Q: The target is ADP-ribose pyrophosphatase, or possibly one domain of it: MTYRNPTPTVDIIIELIDRPARPIVLIERKNPPFGWAIPGGFVDYGESVETAAIREAKEETGLEIELIEQFYVYSDPNRDPRQHTLSVVFLAMAIGEPQAADDAKNLELFEPWQIPQNLCFDHDRILKDYWRYRHYKIRPQIDN

The starting design is a 66-residue minibinder: GSASLAAFEAMLGDPRTPEGRARRFLFRQVRNLVRAARSGKASDVQRRTLLRILREDPDLRNYFAQ

The two are predicted to dock like this:
């Protein structure tokens, strides 16, 4: 009998620190669910969440990142319409010119007040928490 | 000279702060890009990135002018 466990993922809020407002990188998805997303993906068997974050950032954006911190874990069972996932979200920094992967529709840089309305998954909540933390140093609250 | 070194260290800031950490990361990345460009090994993208950063950052531009 195989245990039915949620699938771990990572998402990486990448600040481009070589630009004045330190905008973040979002990708536009080519497949359902459509919309904008924080770069990320599934953790492969045998890799740490940190290794997965660096690998996914490179695959999705072409950027060499340095991890700043493990920001928070988002684990609502309904956050991902595809399956039950949890996401370990990292903050990271990079420089240079990001490039969308072939399997993404687009890639754009967003400043704090430019967050798109059509964010996939629970990424609207994640980015709201991130800007609050970036501005006020208030970490996400535990849902009780 | 030592005044130049002190001004440079002040430019980088305190490594314990997020701003100082980011500034020092930027310095390391630009140093690598300059090294690649001076050795003829920089890609077109790397050269473009380096030129943009130096255009927008007079402290780094002055430091790497030599």
């Amino acid at each position: 009998m195989t245990y039915r466990n949620p699938t771990p993922t990572v998402d990486i809020i990448i600040e481009l620190i070589d630009r004045p407002a330190r905008p973040i990188v979002l990708i536009e998805r080519k497949n359902p669910p459509f919309g904008w997303a924080i770069p990320g993906g599934f953790v492969d068997y045998g890799e740490s969440v940190e290794t997965a974050a660096i690998r996914e950032a490179k695959e999705e954006t072409g950027l060499e990142i340095e991890l700043i911190e493990q920001f928070y874990v988002y684990s609502d069972p309904n956050r991902d319409p595809r399956q039950h996932t949890l996401s370990v979200v990292f903050l990271a920094m990079a420089i240079g010119e990001p490039q969308a992967a072939d399997d993404a529709k687009n890639l754009e840089l967003f400043e704090p007040w430019q967050i798109p309305q059509n964010l996939c998954f629970d990424h609207d909540r994640i980015l709201k928490d991130y800007w609050r933390y970036r501005h006020y140093k208030i970490r996400p609250q535990i849902d009780n | 000279g030592s005044a130049s070194l002190a001004a440079f260290e002040a430019m980088l800031g305190d490594p314990r702060t997020p701003e100082g950490r980011a500034r020092r990361f930027l310095f390391r990345q630009v140093r690598n890009l300059v090294r690649a460009a001076r050795s003829g090994k920089a890609s077109d993208v790397q050269r473009r990135t380096l030129l943009r950063i130096l255009r927008e950052d007079p402290d780094l531009r002055n430091y790497f002018a030599q």

Where does it sit?

A: Its second and third helices lie against target strands and loops. Binder Phe25 covers a largely hydrophobic patch formed by target Ile17, Glu66, Met93 and Ala94. Binder Arg28 pairs with target Glu66, and binder Arg52 with target Asp18 and Glu97. Every structure and effect on binding here is computed, not measured.

Q: Does P18L with R24H help or hurt?

A: It is predicted to help, and becomes the baseline. On helix 2, Leu18 reaches target Ile68, where proline made no lasting contact. Position 24 stays off the target. Binder Glu19 also gains a salt bridge to target Arg22, and binder Arg21 a hydrogen bond to target Ile68's backbone. Leucine's hydrophobic packing may explain the gain, but neither change is tested alone.

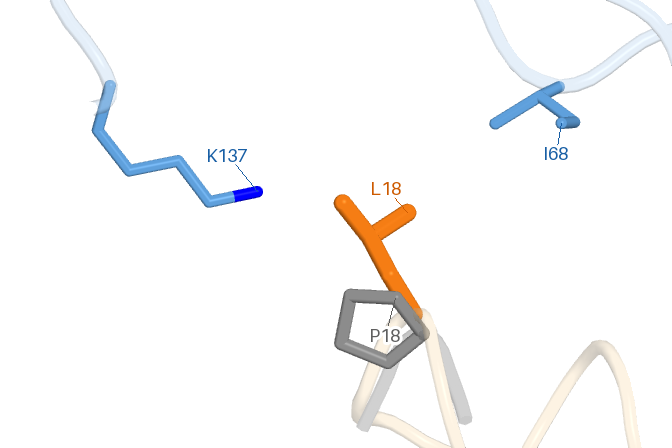
P18L beside target Ile68 and Lys137, with the old side chain gray, the new one orange and target residues blue. Here and below, any dashes link polar atoms that lie close in one sampled model; the description keeps to bonds found in a majority of the models.

Q: Is the Q29H, I53R variant a stronger or weaker binder than the baseline?

A: Much weaker, by prediction. Gln29 rested on target Ile95, and Ile53, on helix 3, against target Asp18. The variant cannot be placed reliably, so there are no new contacts to explain the loss.

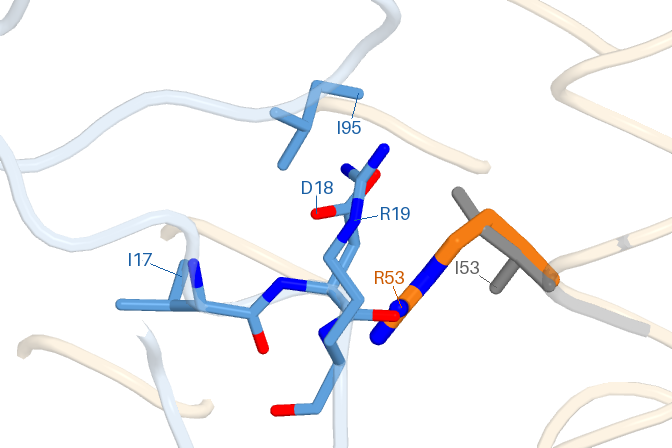
I53R overlaid on the baseline pose, near target Ile17, Asp18, Arg19 and Ile95.

Q: Should R21I and R28K go into affinity maturation?

A: No; they are predicted to undermine binding. Arg21 paired with target Glu66 and hydrogen-bonded to the target backbone at Leu67 and Ile68. Isoleucine only packs against target Ile68 and Met93. Lys28 preserves its own bridge to Glu66, making Arg21's lost polar contacts the likelier cause.

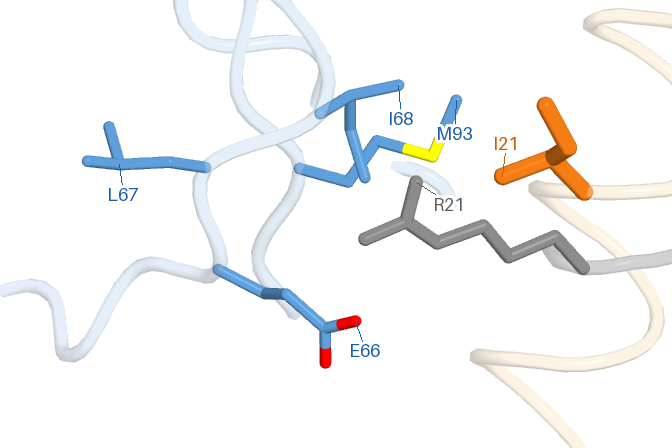
R21I beside target Glu66, Leu67, Ile68 and Met93.

Q: Do L18F and R52K help or hurt?

A: They hurt predicted binding. Phe18 spreads beyond target Ile68 to Glu15, Met93 and Arg134. Lys52, however, loses arginine's bridges to target Asp18 and Glu97 while remaining near the positive target Arg19, which may outweigh the added packing.

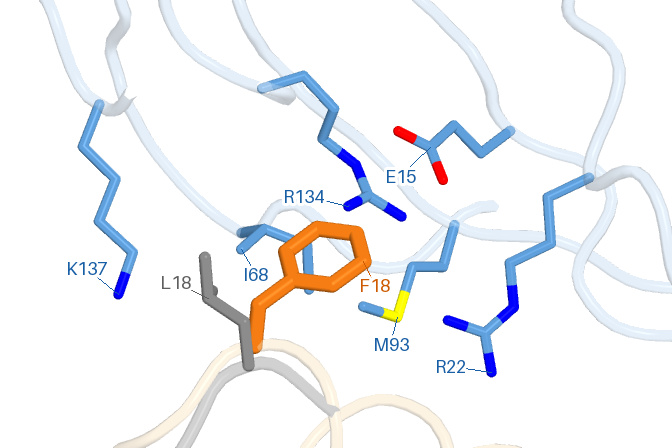
L18F among target Glu15, Ile68, Met93 and Arg134.

Q: Is the E19R, F25A variant stronger or weaker?

A: Far weaker in the prediction, with no dependable pose. It removes the acid that paired with target Arg22 and the ring that covered the hydrophobic patch. Either loss could matter.

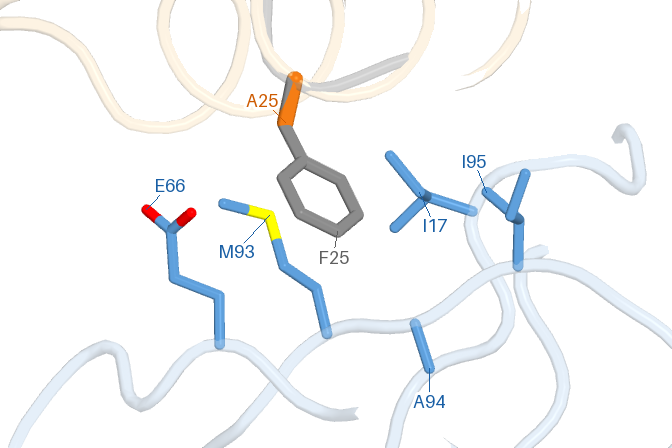
F25A overlaid on the baseline pose, near target Ile17, Glu66, Met93 and Ala94.

Q: Should R21E and V45Y be carried forward?

A: No; they are expected to undermine binding severely. Glu21 touches target Ile68 but loses arginine's polar contacts, and probably repels target Glu66. On helix 3, Tyr45 keeps valine's contact with target Glu97 and adds a hydrogen bond to its backbone, apparently too little to compensate.

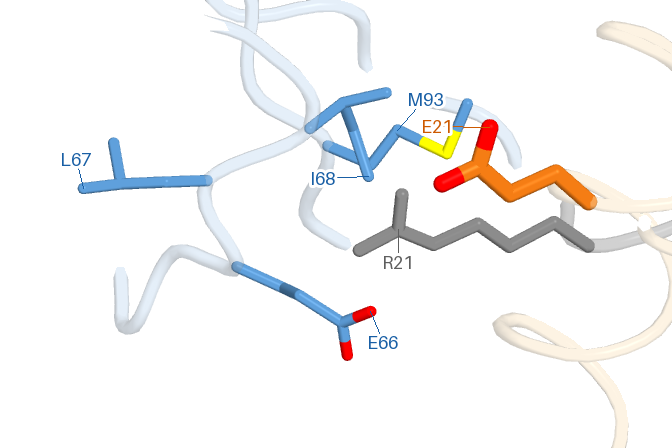
R21E beside target Glu66, Leu67, Ile68 and Met93.

Q: Does R21L with R52E help or hurt?

A: It hurts predicted binding badly. Leu21 lies against target Ile68 and Met93 but cannot replace arginine's polar bonds. Glu52 loses steady contact altogether, plausibly because an acid suits neither target Asp18 nor Glu97.

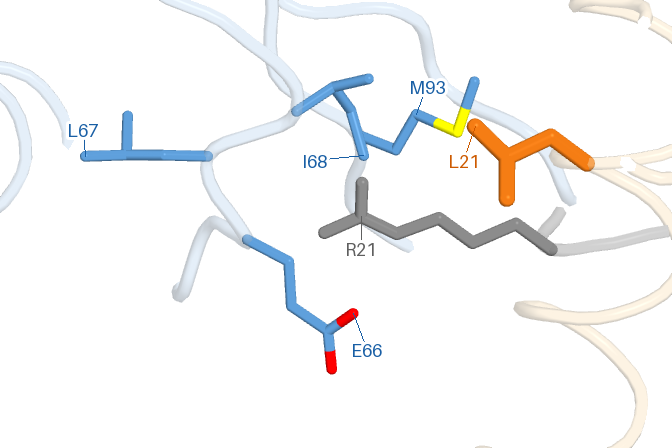
R21L beside target Glu66, Leu67, Ile68 and Met93.

Q: Do L18P, E19R and R28E make a stronger or weaker binder?

A: Weaker, as modelled. Restoring proline gives up the packing on target Ile68, while the charge reversals break the bridges to target Arg22 and Glu66. None of the replacements holds a target contact.

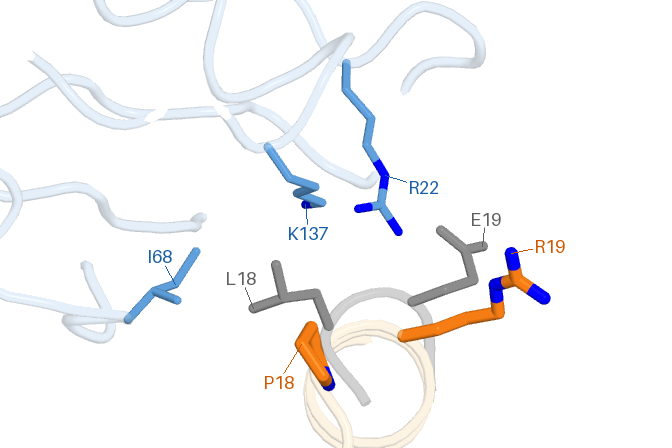
L18P and E19R near target Arg22, Ile68 and Lys137.

Q: Do F25A and Q29V belong in affinity maturation?

A: No; predicted binding falls sharply. The binder shifts, putting Ala25 against target Ile68 and Met93, and moving position 29 from target Ile95 to Glu66 and Met93. Binder Glu19 and Arg21 lose their salt bridges. Bulk at position 25 may be what keeps the helix aligned.

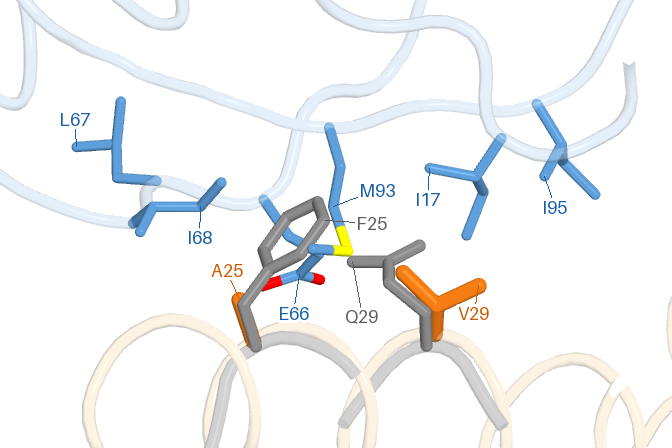
F25A and Q29V near target Glu66, Ile68, Met93 and Ile95, with the old binder overlaid on the new pose.

Q: Do A22L and R52K help or hurt?

A: They are predicted to hurt greatly. Ala22 touched target Ile17, and leucine also reaches target Arg22 and Met93. Lys52 keeps a bridge to target Glu97 but lets go of target Asp18. Arginine's broader charged group may span these acids better, though crowding by Leu22 could contribute.

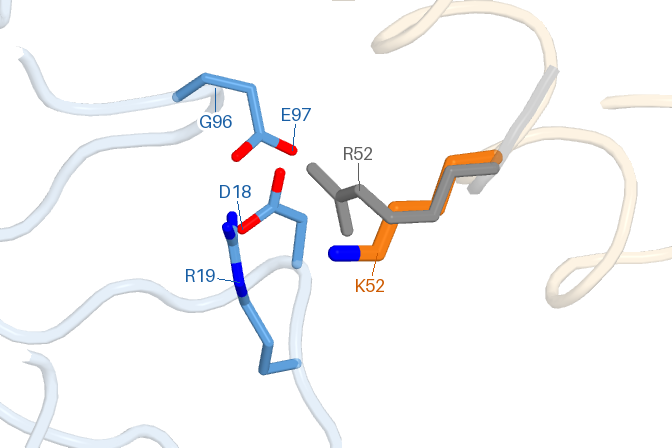
R52K beside target Asp18, Arg19, Gly96 and Glu97.

Q: Is the E19R, Q29M variant stronger or weaker?

A: Weaker, by prediction. Met29 rests on target Ile95 as glutamine did, while Arg19 forfeits the binder's pairing with target Arg22. The charge reversal seems the likelier cause.

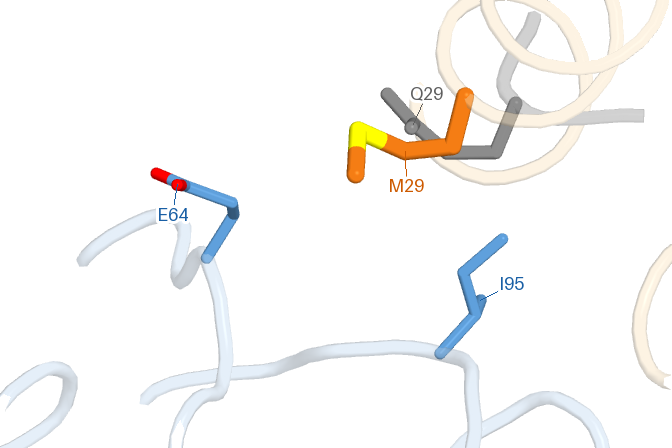
Q29M near target Glu64 and Ile95.

Q: Should F25D, F27Y and T49L go forward?

A: No; computed binding is far poorer, and no reliable pose emerges. Aspartate would bring charge to the hydrophobic patch, and leucine cannot make Thr49's hydrogen bond to target Glu97. Phe27 had no lasting target contact. The effects cannot be separated.

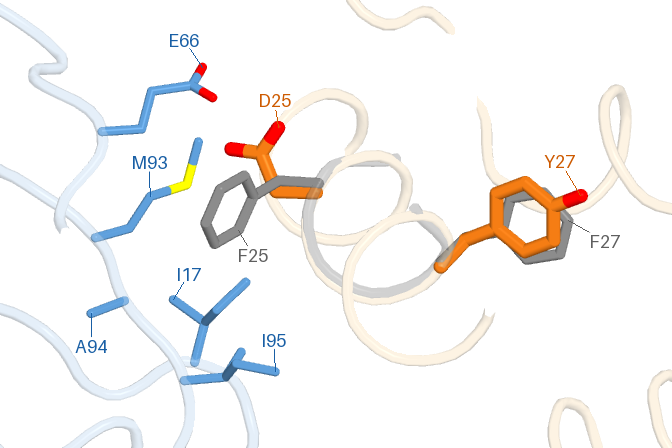
F25D and F27Y overlaid on the baseline pose, with target Ile17, Glu66, Met93 and Ala94.

Q: Does F25N with V45P help or hurt?

A: It hurts greatly in the prediction, leaving the binder's placement uncertain. Asparagine is probably too small and polar for Phe25's patch, and proline may distort helix 3 where Val45 met target Glu97.

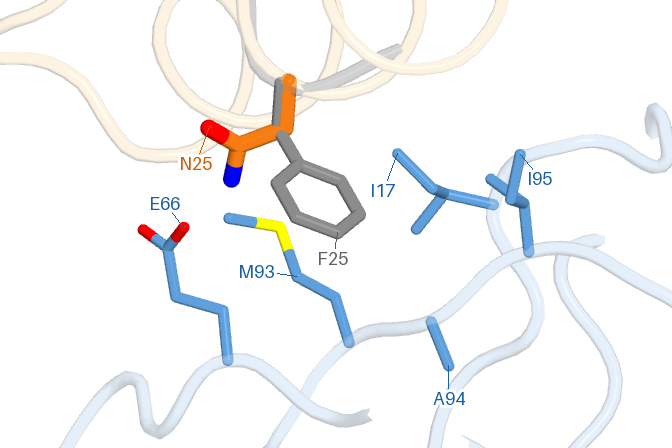
F25N overlaid on the baseline pose, near target Ile17, Glu66, Met93 and Ala94.

Q: Is the F25M, E56V variant stronger or weaker?

A: Stronger, as predicted, so it becomes the baseline. Met25, still sizeable and hydrophobic, covers the same patch as phenylalanine. On helix 3, Val56 settles against target Asp18, Arg19 and Pro20, where glutamate had no steady contact. Binder Arg48 gains a bridge to target Glu97 as binder Thr49 loses its hydrogen bond there. The added loop packing may explain the gain, though neither change is isolated.

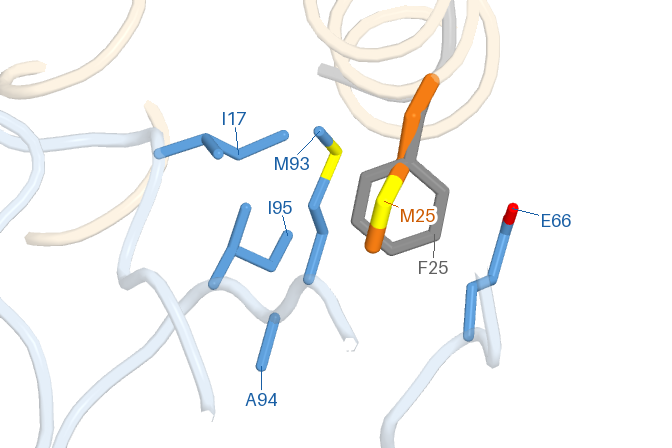
F25M beside target Ile17, Glu66, Met93, Ala94 and Ile95.

Q: Should L18I and E19S go into affinity maturation?

A: No; they are expected to weaken binding greatly. Leu18 now leans on target Arg134, whereas isoleucine only grazes target Arg22, Met93 and Lys137. Short, neutral Ser19 loses the bridge to target Arg22. Together they probably loosen this end of helix 2.

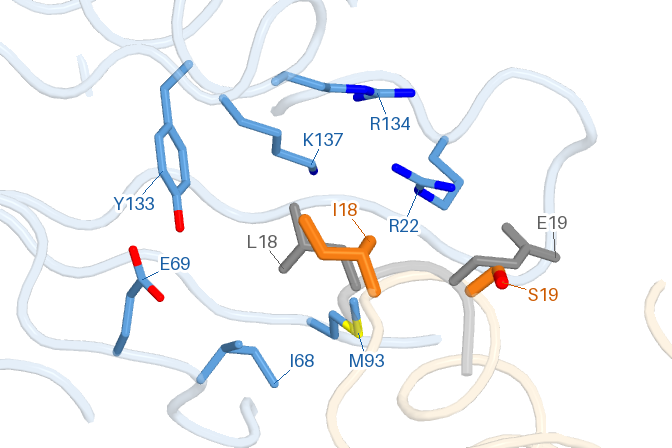
L18I and E19S near target Arg22, Met93, Arg134 and Lys137.

Q: Do Q29T, V30A and N32R help or hurt?

A: They help predicted binding, and all join the baseline. Thr29 keeps glutamine's contact with target Ile95, while positions 30 and 32 remain off the target. Binder Met25 and Leu26 gain packing on that isoleucine as binder Thr49 loses it, and Leu26 takes over from binder Ile53 against target Asp18. This suggests some repacking, but the contacts don't reveal which change is responsible.

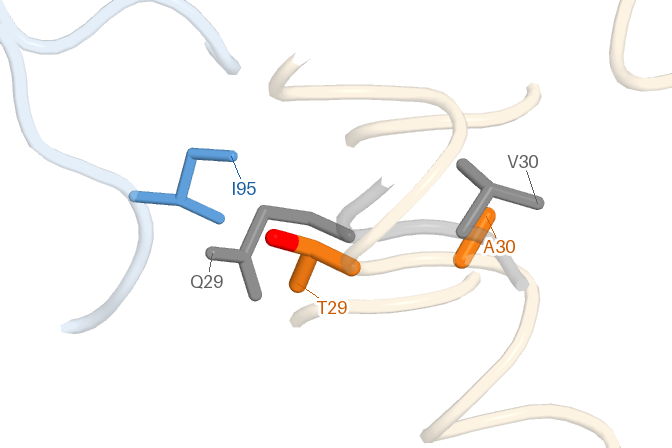
Q29T and V30A with target Ile95.

Q: Is the R21A, I53A variant stronger or weaker?

A: Much weaker by prediction, with no trustworthy pose. Alanine is presumably too short to replace Arg21's bonds to target Glu66 and Leu67, or Ile53's current packing on target Ile95. The baseline stands.

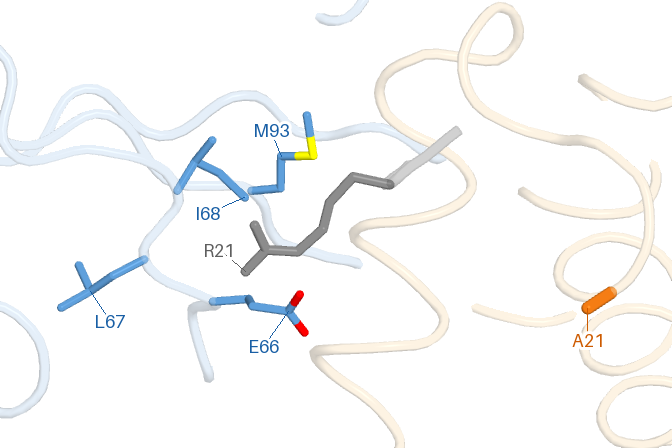
R21A overlaid on the baseline pose, near target Glu66, Leu67, Ile68 and Met93.

Q: Which design comes out best overall?

A: The one carrying P18L, R24H, F25M, Q29T, V30A, N32R and E56V: GSASLAAFEAMLGDPRTLEGRARHMLFRTARRLVRAARSGKASDVQRRTLLRILRVDPDLRNYFAQ

It is predicted to bind far better than the starting design, with a confidently modelled interface.

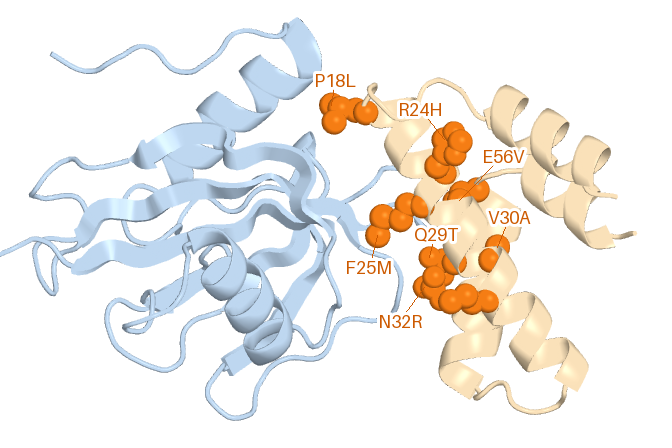
The final complex, with the target pale blue, the binder pale orange and side chains that differ from the start as orange spheres.

Q: What does this target want from a binder?

A: The predictions favor a hydrophobic center bordered by complementary charges. Binder position 25 calls for a sizeable nonpolar side chain, methionine or phenylalanine, over target Ile17, Met93 and Ala94. Binder Leu18, Ala22, Leu26, Thr29 and Ile53 extend that packing, and Val56 reaches the target loop from Asp18 to Pro20.

Around the center, they favor binder Glu19 opposite target Arg22, binder Arg21 and Arg28 at target Glu66, binder Arg48 at target Glu97, and binder Arg52 between target Asp18 and Glu97.

They disfavor small or polar residues at position 25, reversed charges at the salt bridges, and replacing Arg21 or Arg52, even with lysine at 52. Because every variant combines changes, these preferences for individual positions remain inferences.